A helical minibinder against a RelE/ParE family toxin

The starting design was an 84-residue minibinder that laid its first and fourth helices against a mostly helical face of the target, a type II toxin-antitoxin system RelE/ParE family toxin from Rhodobacterales. All structures and binding effects described here were computed rather than measured, and may be mistaken.

Target sequence: MQVLAHPLLRRDIEGLAEHVHAVSGSADAARRRLREVHDLIEQVIENPSLGTSVGEALPGWRVRHGGRGRRITLVFRHDAEADEIHLALVSFGGEDWANRSPGRTTHFPDR

Starting binder sequence: SKLEKARESFKDFKKHYKYFEKNSKHLEILEEIVERSKSPEELKEKLEEFGEALYEEKKRRGASDESLELALFFIKFLLLILKE

Co-folded model of the target and the binder:
Amino acid sequence: MQVLAHPLLRRDIEGLAEHVHAVSGSADAARRRLREVHDLIEQVIENPSLGTSVGEALPGWRVRHGGRGRRITLVFRHDAEADEIHLALVSFGGEDWANRSPGRTTHFPDR
Amino acid sequence: SKLEKARESFKDFKKHYKYFEKNSKHLEILEEIVERSKSPEELKEKLEEFGEALYEEKKRRGASDESLELALFFIKFLLLILKE
């Protein structure tokens, strides 16, 4: 299966780490959250049926929460025919991932 | 030790770049720095030097790419680990 990251996904993950460091004062806390982001992505790659539908406006797109307190959110889509998984965004805490999702469904790299 | 913590942190970070960039010379150089530095002080110095070189590369090119930005982020974060 191919994993395709949205061009802005790196910035989401970096922003998550920077935020956790800023509020906690701990690079170790941020590192642990980054590990949780990785684990959530791997869970979804291994089982793309996890999570729930984002909504009818975005057919095929799913959302899965993870990490301690389920504070990490991953929005993704599995294209079973192409054998691809598209990783659209990562959010943390109370971020409005639902409002961010429509802007992340396009501009994935060519397969 | 701080050196061991930095090395473990870099290994954790490597897991992320497989989603973004499979063959990155910036990350290969960074890995060499992390694995071959013999003290936290040497590692800090080399990370700062490489970070400056990457920033100058970004300026010279007038552009950036995923590999360069990821390496800069890892350098920043490793320096935080060494400081704390």
């Amino acid at each position: 299966m191919q994993v395709l990251a949205h061009p802005l996904l790196r910035r989401d993950i970096e922003g998550l780490a920077e935020h956790v460091h800023a509020v906690s004062g701990s690079a170790d806390a941020a590192r642990r959250r980054l590990r949780e982001v990785h684990d959530l992505i791997e869970q979804v790659i291994e089982n793309p049926s996890l999570g729930t539908s984002v909504g009818e406006a975005l057919p095929g797109w799913r959302v899965r929460h993870g990490g301690r307190g389920r504070r990490i959110t991953l929005v993704f889509r599995h294209d079973a025919e192409a054998d691809e998984i598209h990783l659209a965004l990562v959010s943390f805490g109370g971020e409005d991932w639902a409002n961010r999702s429509p802007g992340r469904t396009t501009h994935f790299p060519d397969r | 030790s701080k050196l061991e913590k930095a090395r473990e942190s870099f290994k954790d970070f490597k897991k992320h770049y497989k989603y973004f960039e499979k063959n990155s010379k910036h990350l290969e150089i960074l890995e060499e720095i992390v694995e071959r530095s013999k003290s936290p002080e040497e590692l800090k110095e080399k990370l700062e030097e490489f970070g400056e070189a990457l920033y100058e590369e970004k300026k010279r090119r007038g552009a950036s790419d995923e590999s360069l930005e990821l390496a800069l982020f890892f350098i920043k974060f490793l320096l935080l680990i060494l400081k704390e």

On the binder's first helix, Lys5, Asp12 and Lys18 formed salt bridges with the target's Asp28, Arg31 and Arg35, and Glu42, respectively. The binder's Tyr19 and Phe20 covered hydrophobic patches around the target's Ile41 and Ile13. The fourth helix ran past the target's Arg10, Glu14, Ala17, Glu18 and His21, and the binder ended with Glu84 beside the target's Ala27. Each edit was made in the binder and compared with the reference, the best design up to that point, which was initially the starting design.

Round 1. Glu84Gln probably impaired binding severely. The binder's C-terminal glutamate had hydrogen-bonded to the target's His21 and the backbone of Ala27, while resting against Ser26 and Ala27. Glutamine kept the backbone bond and found the target's Asp28, but lost His21 and the close packing. Elsewhere, the binder's Phe73 gained contact with the target's Leu34. Since the two side chains are nearly the same size, the result suggested that the charge or its pairing with His21 mattered. The edit was dropped.

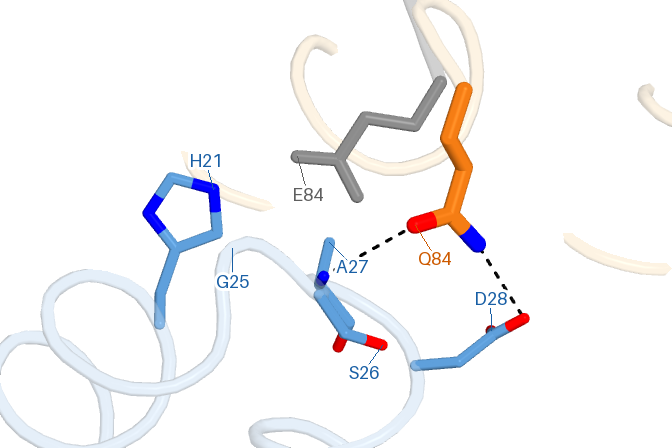
Glu84Gln near the target's His21, Ser26, Ala27 and Asp28, with the old side chain in gray, the new one in orange and target residues in blue. The close-ups each come from a single predicted structure, whose polar contacts are dashed; the text counts only contacts that most of the models share.

Round 2. Introducing Phe73Arg gave a large decline in predicted binding. The phenylalanine, on the fourth helix, had lain against the target's Glu14 and Ala17. Arginine might have paired with nearby glutamates, but the variant could not be placed reliably on the target. Loss of the flat, nonpolar ring was a plausible cause, and Phe73 was retained.

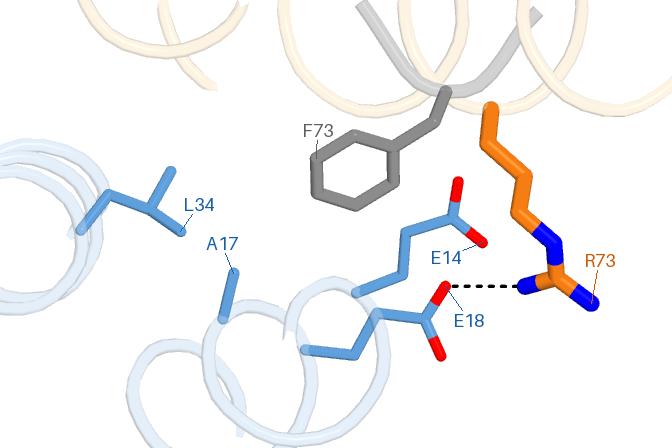
Phe73Arg with the target's Glu14, Ala17, Glu18 and Leu34.

Round 3. Relative to the reference, Glu84Leu greatly weakened the modelled association with the target. No trustworthy binding arrangement emerged, so the new contacts were unknown. A leucine side chain cannot form hydrogen bonds, which presumably cost the link to the target's His21. The starting design remained the reference.

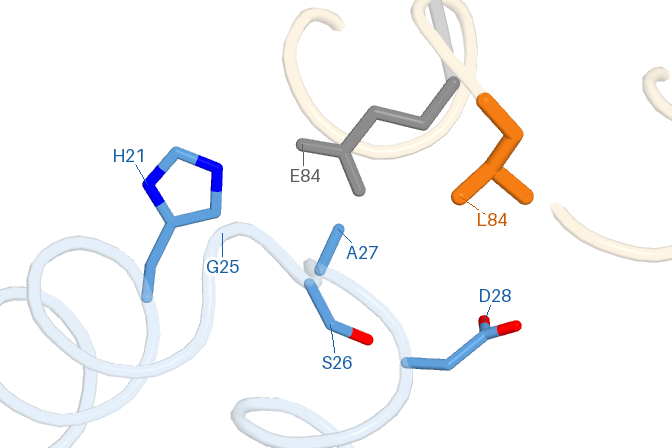
Glu84Leu beside the target's His21, Ser26, Ala27 and Asp28.

Round 4. In this model, Leu80Trp appeared to leave the binder better at binding the target. Leucine, near the end of the fourth helix, had touched the target's His21, whereas tryptophan spanned both His21 and Glu18. The broad indole ring probably covered more of this helical surface. The binder's Phe77 and Lys22 also gained contacts with the target's Leu34 and Arg111, respectively, while its Tyr19 lost packing against His38 and its Ile81 against Ala27. This variant became the reference.

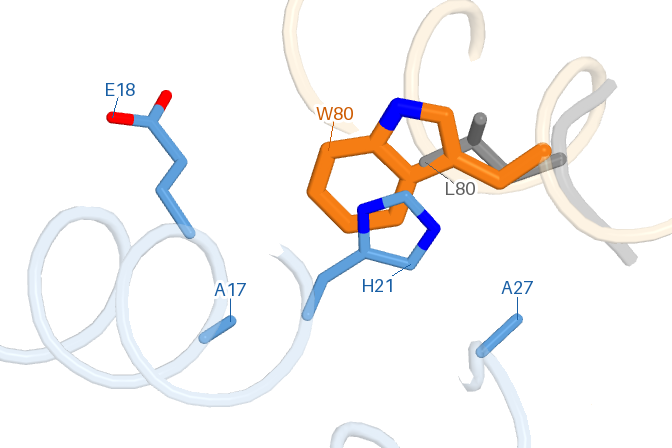
Leu80Trp with the target's Ala17, Glu18, His21 and Ala27.

Round 5. The Ile75Val change seemed to do essentially nothing to predicted binding. Although this position lay on the fourth helix, neither side chain made lasting contact with the target. Removing a methyl group away from the interface was apparently tolerated, but the edit was not carried forward.

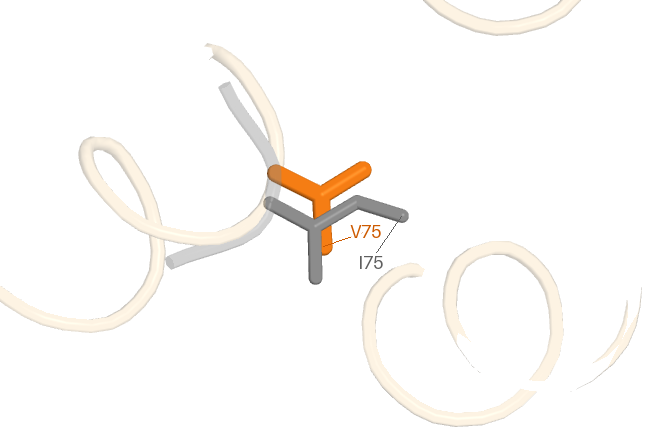
Ile75Val, with no target residue near enough to be drawn.

Round 6. Swapped into the reference, Lys76Met impaired computed binding. The lysine, on the fourth helix, had formed a salt bridge with the target's Glu18. Methionine still lay against that residue but offered no charge, and the binder's Lys22 also lost contact with the target's Arg111. Nonpolar contact appeared to be a poor substitute for the ion pair, and Lys76 was kept.

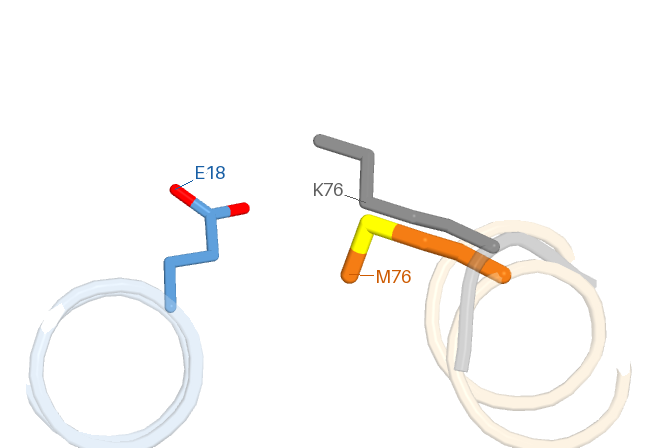
Lys76Met next to the target's Glu18.

Round 7. Lys22Pro probably made no real difference to binding. This loop lysine had touched the target's Arg111 and hydrogen-bonded to its backbone, at the price of bringing two positive charges together. Proline had no persistent contact with the target. The attraction and repulsion may have cancelled, or both may have been minor. The reference was unchanged.

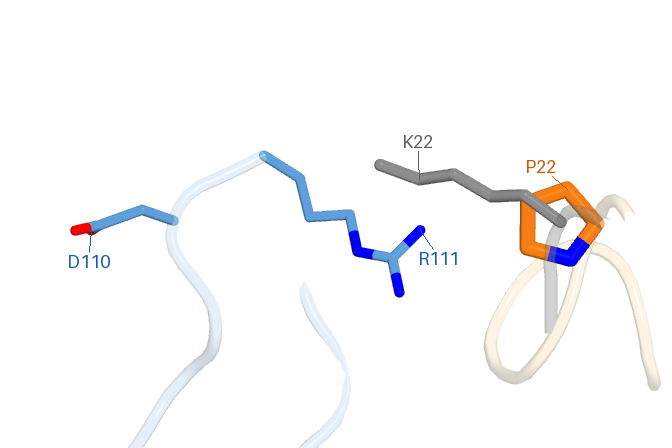
Lys22Pro near the target's Asp110 and Arg111.

Round 8. Introducing Glu84Ile produced a steep decline in predicted binding. Isoleucine held none of the glutamate's contacts with the target's His21, Ser26 and Ala27, and the binder's Lys22 again parted from the target's Arg111. As with leucine, a hydrocarbon side chain seemed unable to secure the binder's end at this polar site. The edit was discarded.

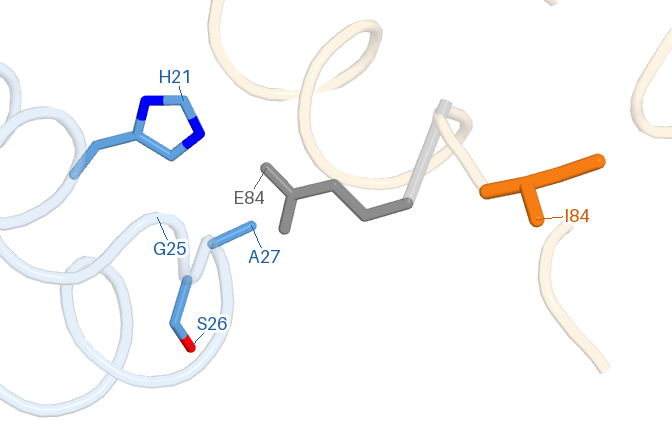
Glu84Ile with the target's His21, Gly25, Ser26 and Ala27.

Round 9. Compared with the reference, Phe73Leu sharply weakened the modelled association. Leucine reached the target's Glu14 but no longer Ala17. The binder's Phe77 shifted onto Ala17 and away from the target's Ala30 and Arg31, and Glu84 lost its bond to His21. The binder's Lys76 gained a salt bridge with Glu14, while its Lys5 came close to the target's like-charged Arg31. Hydrophobicity alone was evidently insufficient, and the full ring may have helped seat the fourth helix. Phe73 stayed.

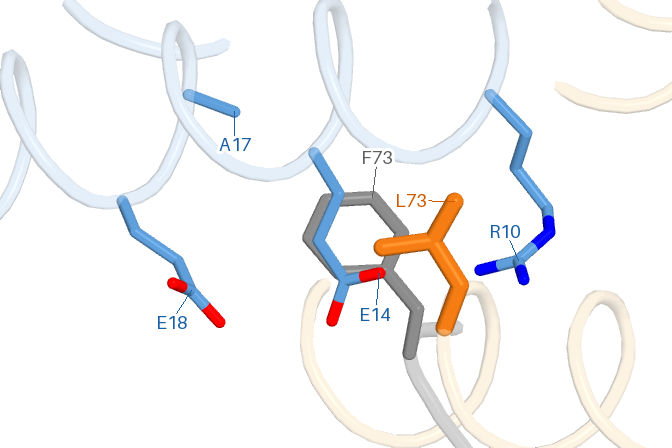
Phe73Leu among the target's Arg10, Glu14, Ala17 and Glu18.

Round 10. In this model, Phe73Asn appeared to leave the binder far worse at binding the target. The short, polar asparagine likewise kept contact with the target's Glu14 and lost Ala17. Charged, aliphatic and polar replacements had now all fared badly, consistent with a need for a large aromatic side chain. The edit was not kept.

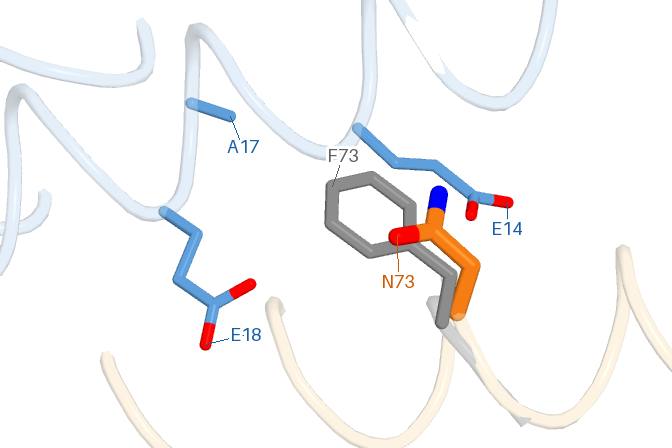
Phe73Asn with the target's Glu14, Ala17 and Glu18.

Round 11. The Glu84Arg change seemed to hurt predicted binding badly. Arginine settled on no target residue, so the hydrogen bonds to the target's His21 and Ala27 disappeared. A new contact between the binder's His16 and the target's Ile13 did not compensate. A long, positive hydrogen-bond donor was probably mismatched to a site that suited an acceptor, and the reference stood.

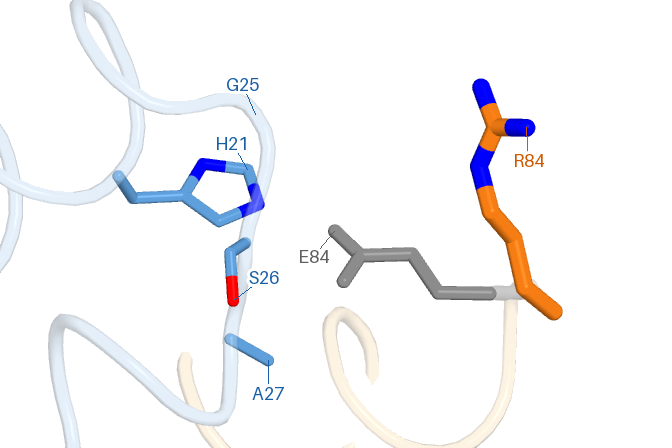
Glu84Arg beside the target's His21, Gly25, Ser26 and Ala27.

Round 12. Placed in the reference, Glu84Phe severely impaired computed binding. The position of this variant on the target was too uncertain for contacts to be assigned. An aromatic ring can stack with histidine, but nothing indicated that this replaced the glutamate's hydrogen bond to the target's His21. The edit was set aside.

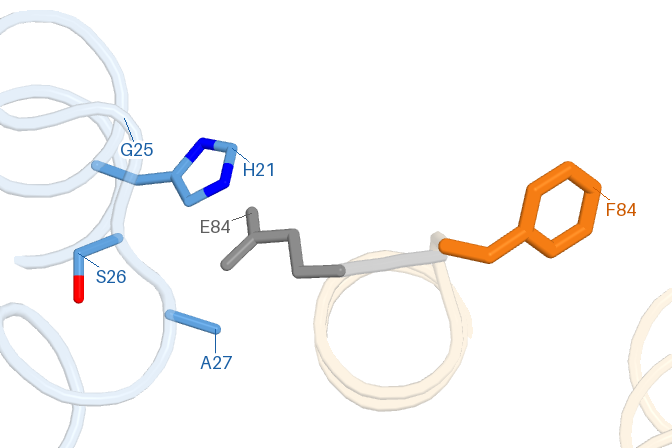
Glu84Phe, laid onto the earlier design's pose, with the target's His21, Gly25, Ser26 and Ala27.

Round 13. Glu66Trp probably impaired binding. The glutamate, early in the fourth helix, had both lain along the target's Arg10 and formed a salt bridge with it. Tryptophan touched Arg10 and Pro7 but gave up the charge pairing. The binder's Phe20 also lost contact with Arg10, and its Lys22 with Arg111. Added surface apparently did not repay these losses, and Glu66 was retained.

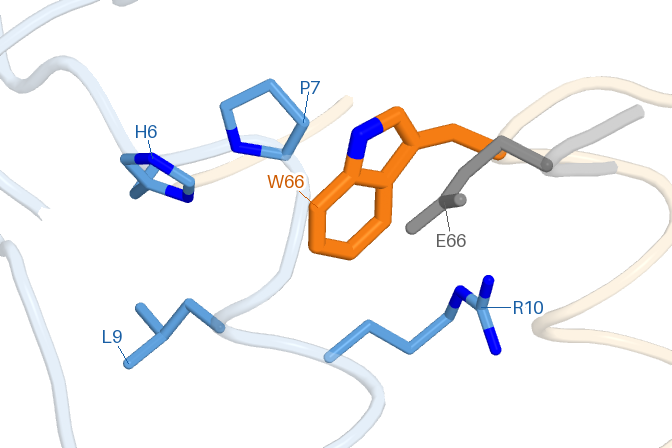
Glu66Trp with the target's His6, Pro7, Leu9 and Arg10.

Round 14. Introducing Leu70Val gave no appreciable shift in predicted binding. Leucine, on the fourth helix, had rested against the target's Arg10, whereas the shorter valine only grazed Arg10 and Glu14. The binder's Tyr17 gained packing against Arg10 and a hydrogen bond to Glu14, which may have offset the loss. The reference kept Leu70.

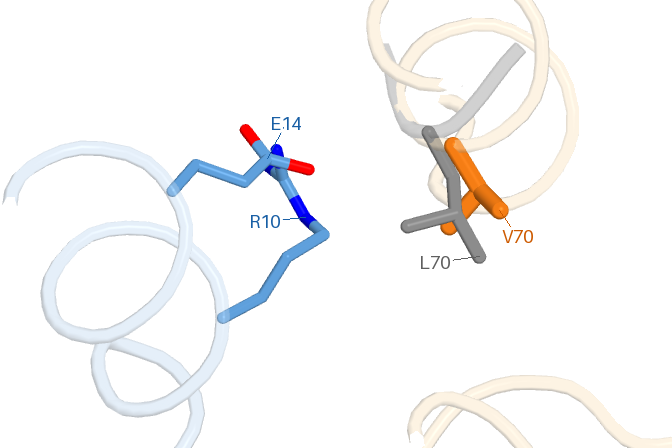
Leu70Val near the target's Arg10 and Glu14.

Round 15. Relative to the reference, Ser9Ala strengthened the modelled association with the target. This first-helix serine had hydrogen-bonded to the target's Arg31 in the starting design, but only brushed it in the reference. Alanine sat against Arg31. Its methyl group may have suited the arginine's hydrocarbon stretch better than an underused hydroxyl, and alanine also favors helix formation. The variant, carrying Trp80 and Ala9, became the reference.

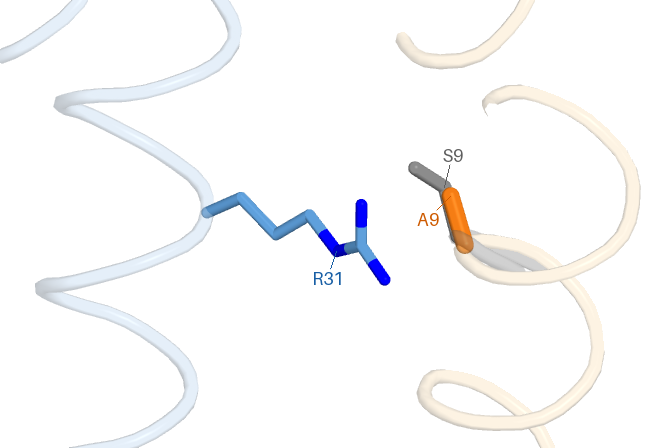
Ser9Ala next to the target's Arg31.

Round 16. In this model, Glu84Gln, now made in the updated reference, appeared to leave the binder worse at binding the target. Glutamine kept its packing and backbone hydrogen bond with the target's Ala27, but again exchanged His21 for Asp28 and lost Ser26. The binder's His16 lost contact with the target's Arg35, and its Phe77 with Ala27. The penalty was milder than in round 1, but the edit was again dropped.

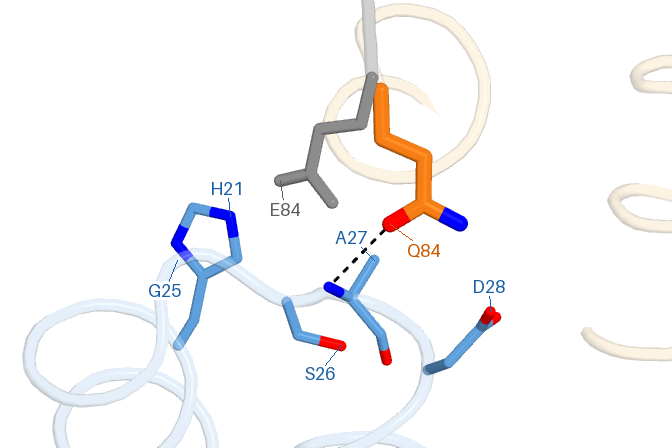
Glu84Gln with the target's His21, Ser26, Ala27 and Asp28.

Round 17. The Glu84Asn change seemed to hurt predicted binding. Asparagine made only glancing contact with the target's His21, Gly25 and Ala27, without the glutamate's hydrogen bonds, and the binder's His16 again lost the target's Arg35. This shorter, neutral side chain probably lacked both the reach and the charge that suited the site. Glu84 was retained.

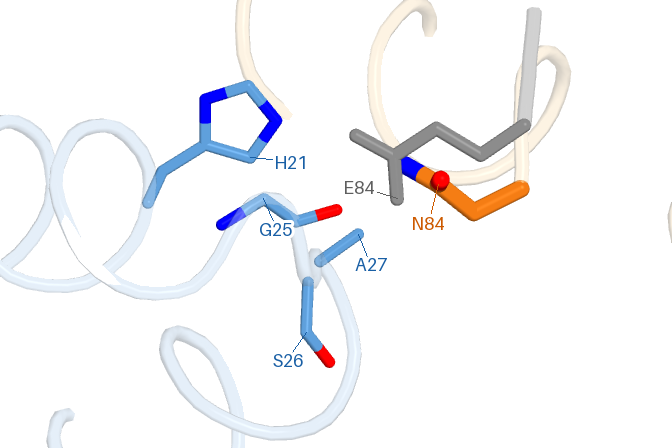
Glu84Asn beside the target's His21, Gly25, Ser26 and Ala27.

The best design overall was the reference from round 15, which differed from the start by Leu80Trp and Ser9Ala. It was predicted to bind far better than the starting design, and its interface was modelled with confidence.

Final binder sequence: SKLEKAREAFKDFKKHYKYFEKNSKHLEILEEIVERSKSPEELKEKLEEFGEALYEEKKRRGASDESLELALFFIKFLLWILKE

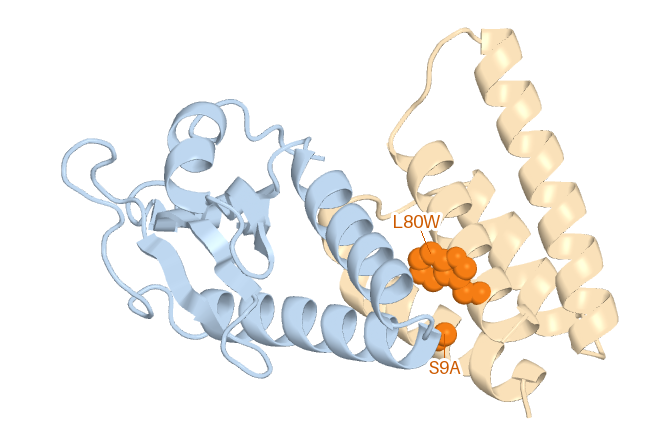
The final complex, with the target in pale blue, the binder in pale orange and the side chains that differ from the start as orange spheres.

The predictions favored a binder with broad aromatic side chains along the target's helical face, flanked by matched charges. On the binder, this meant phenylalanine at position 73 over the target's Glu14, Ala17 and Leu34, tryptophan at 80 over Glu18 and His21, and alanine at 9 against Arg31. They also favored glutamate at 84, bonded to the target's His21 and Ala27, glutamate at 66 for Arg10, and lysine at 76 for Glu18. The binder's Tyr19, Phe20 and Phe77 supplied further packing, and its Lys5, Asp12 and Lys18 further salt bridges, although none of these was edited. Positions 22, 70 and 75 tolerated the substitutions tried. The changes to avoid, by these predictions, were replacing Glu84 with a neutral or positive residue, removing the ring at position 73, and trading the salt bridges at 66 or 76 for nonpolar contact.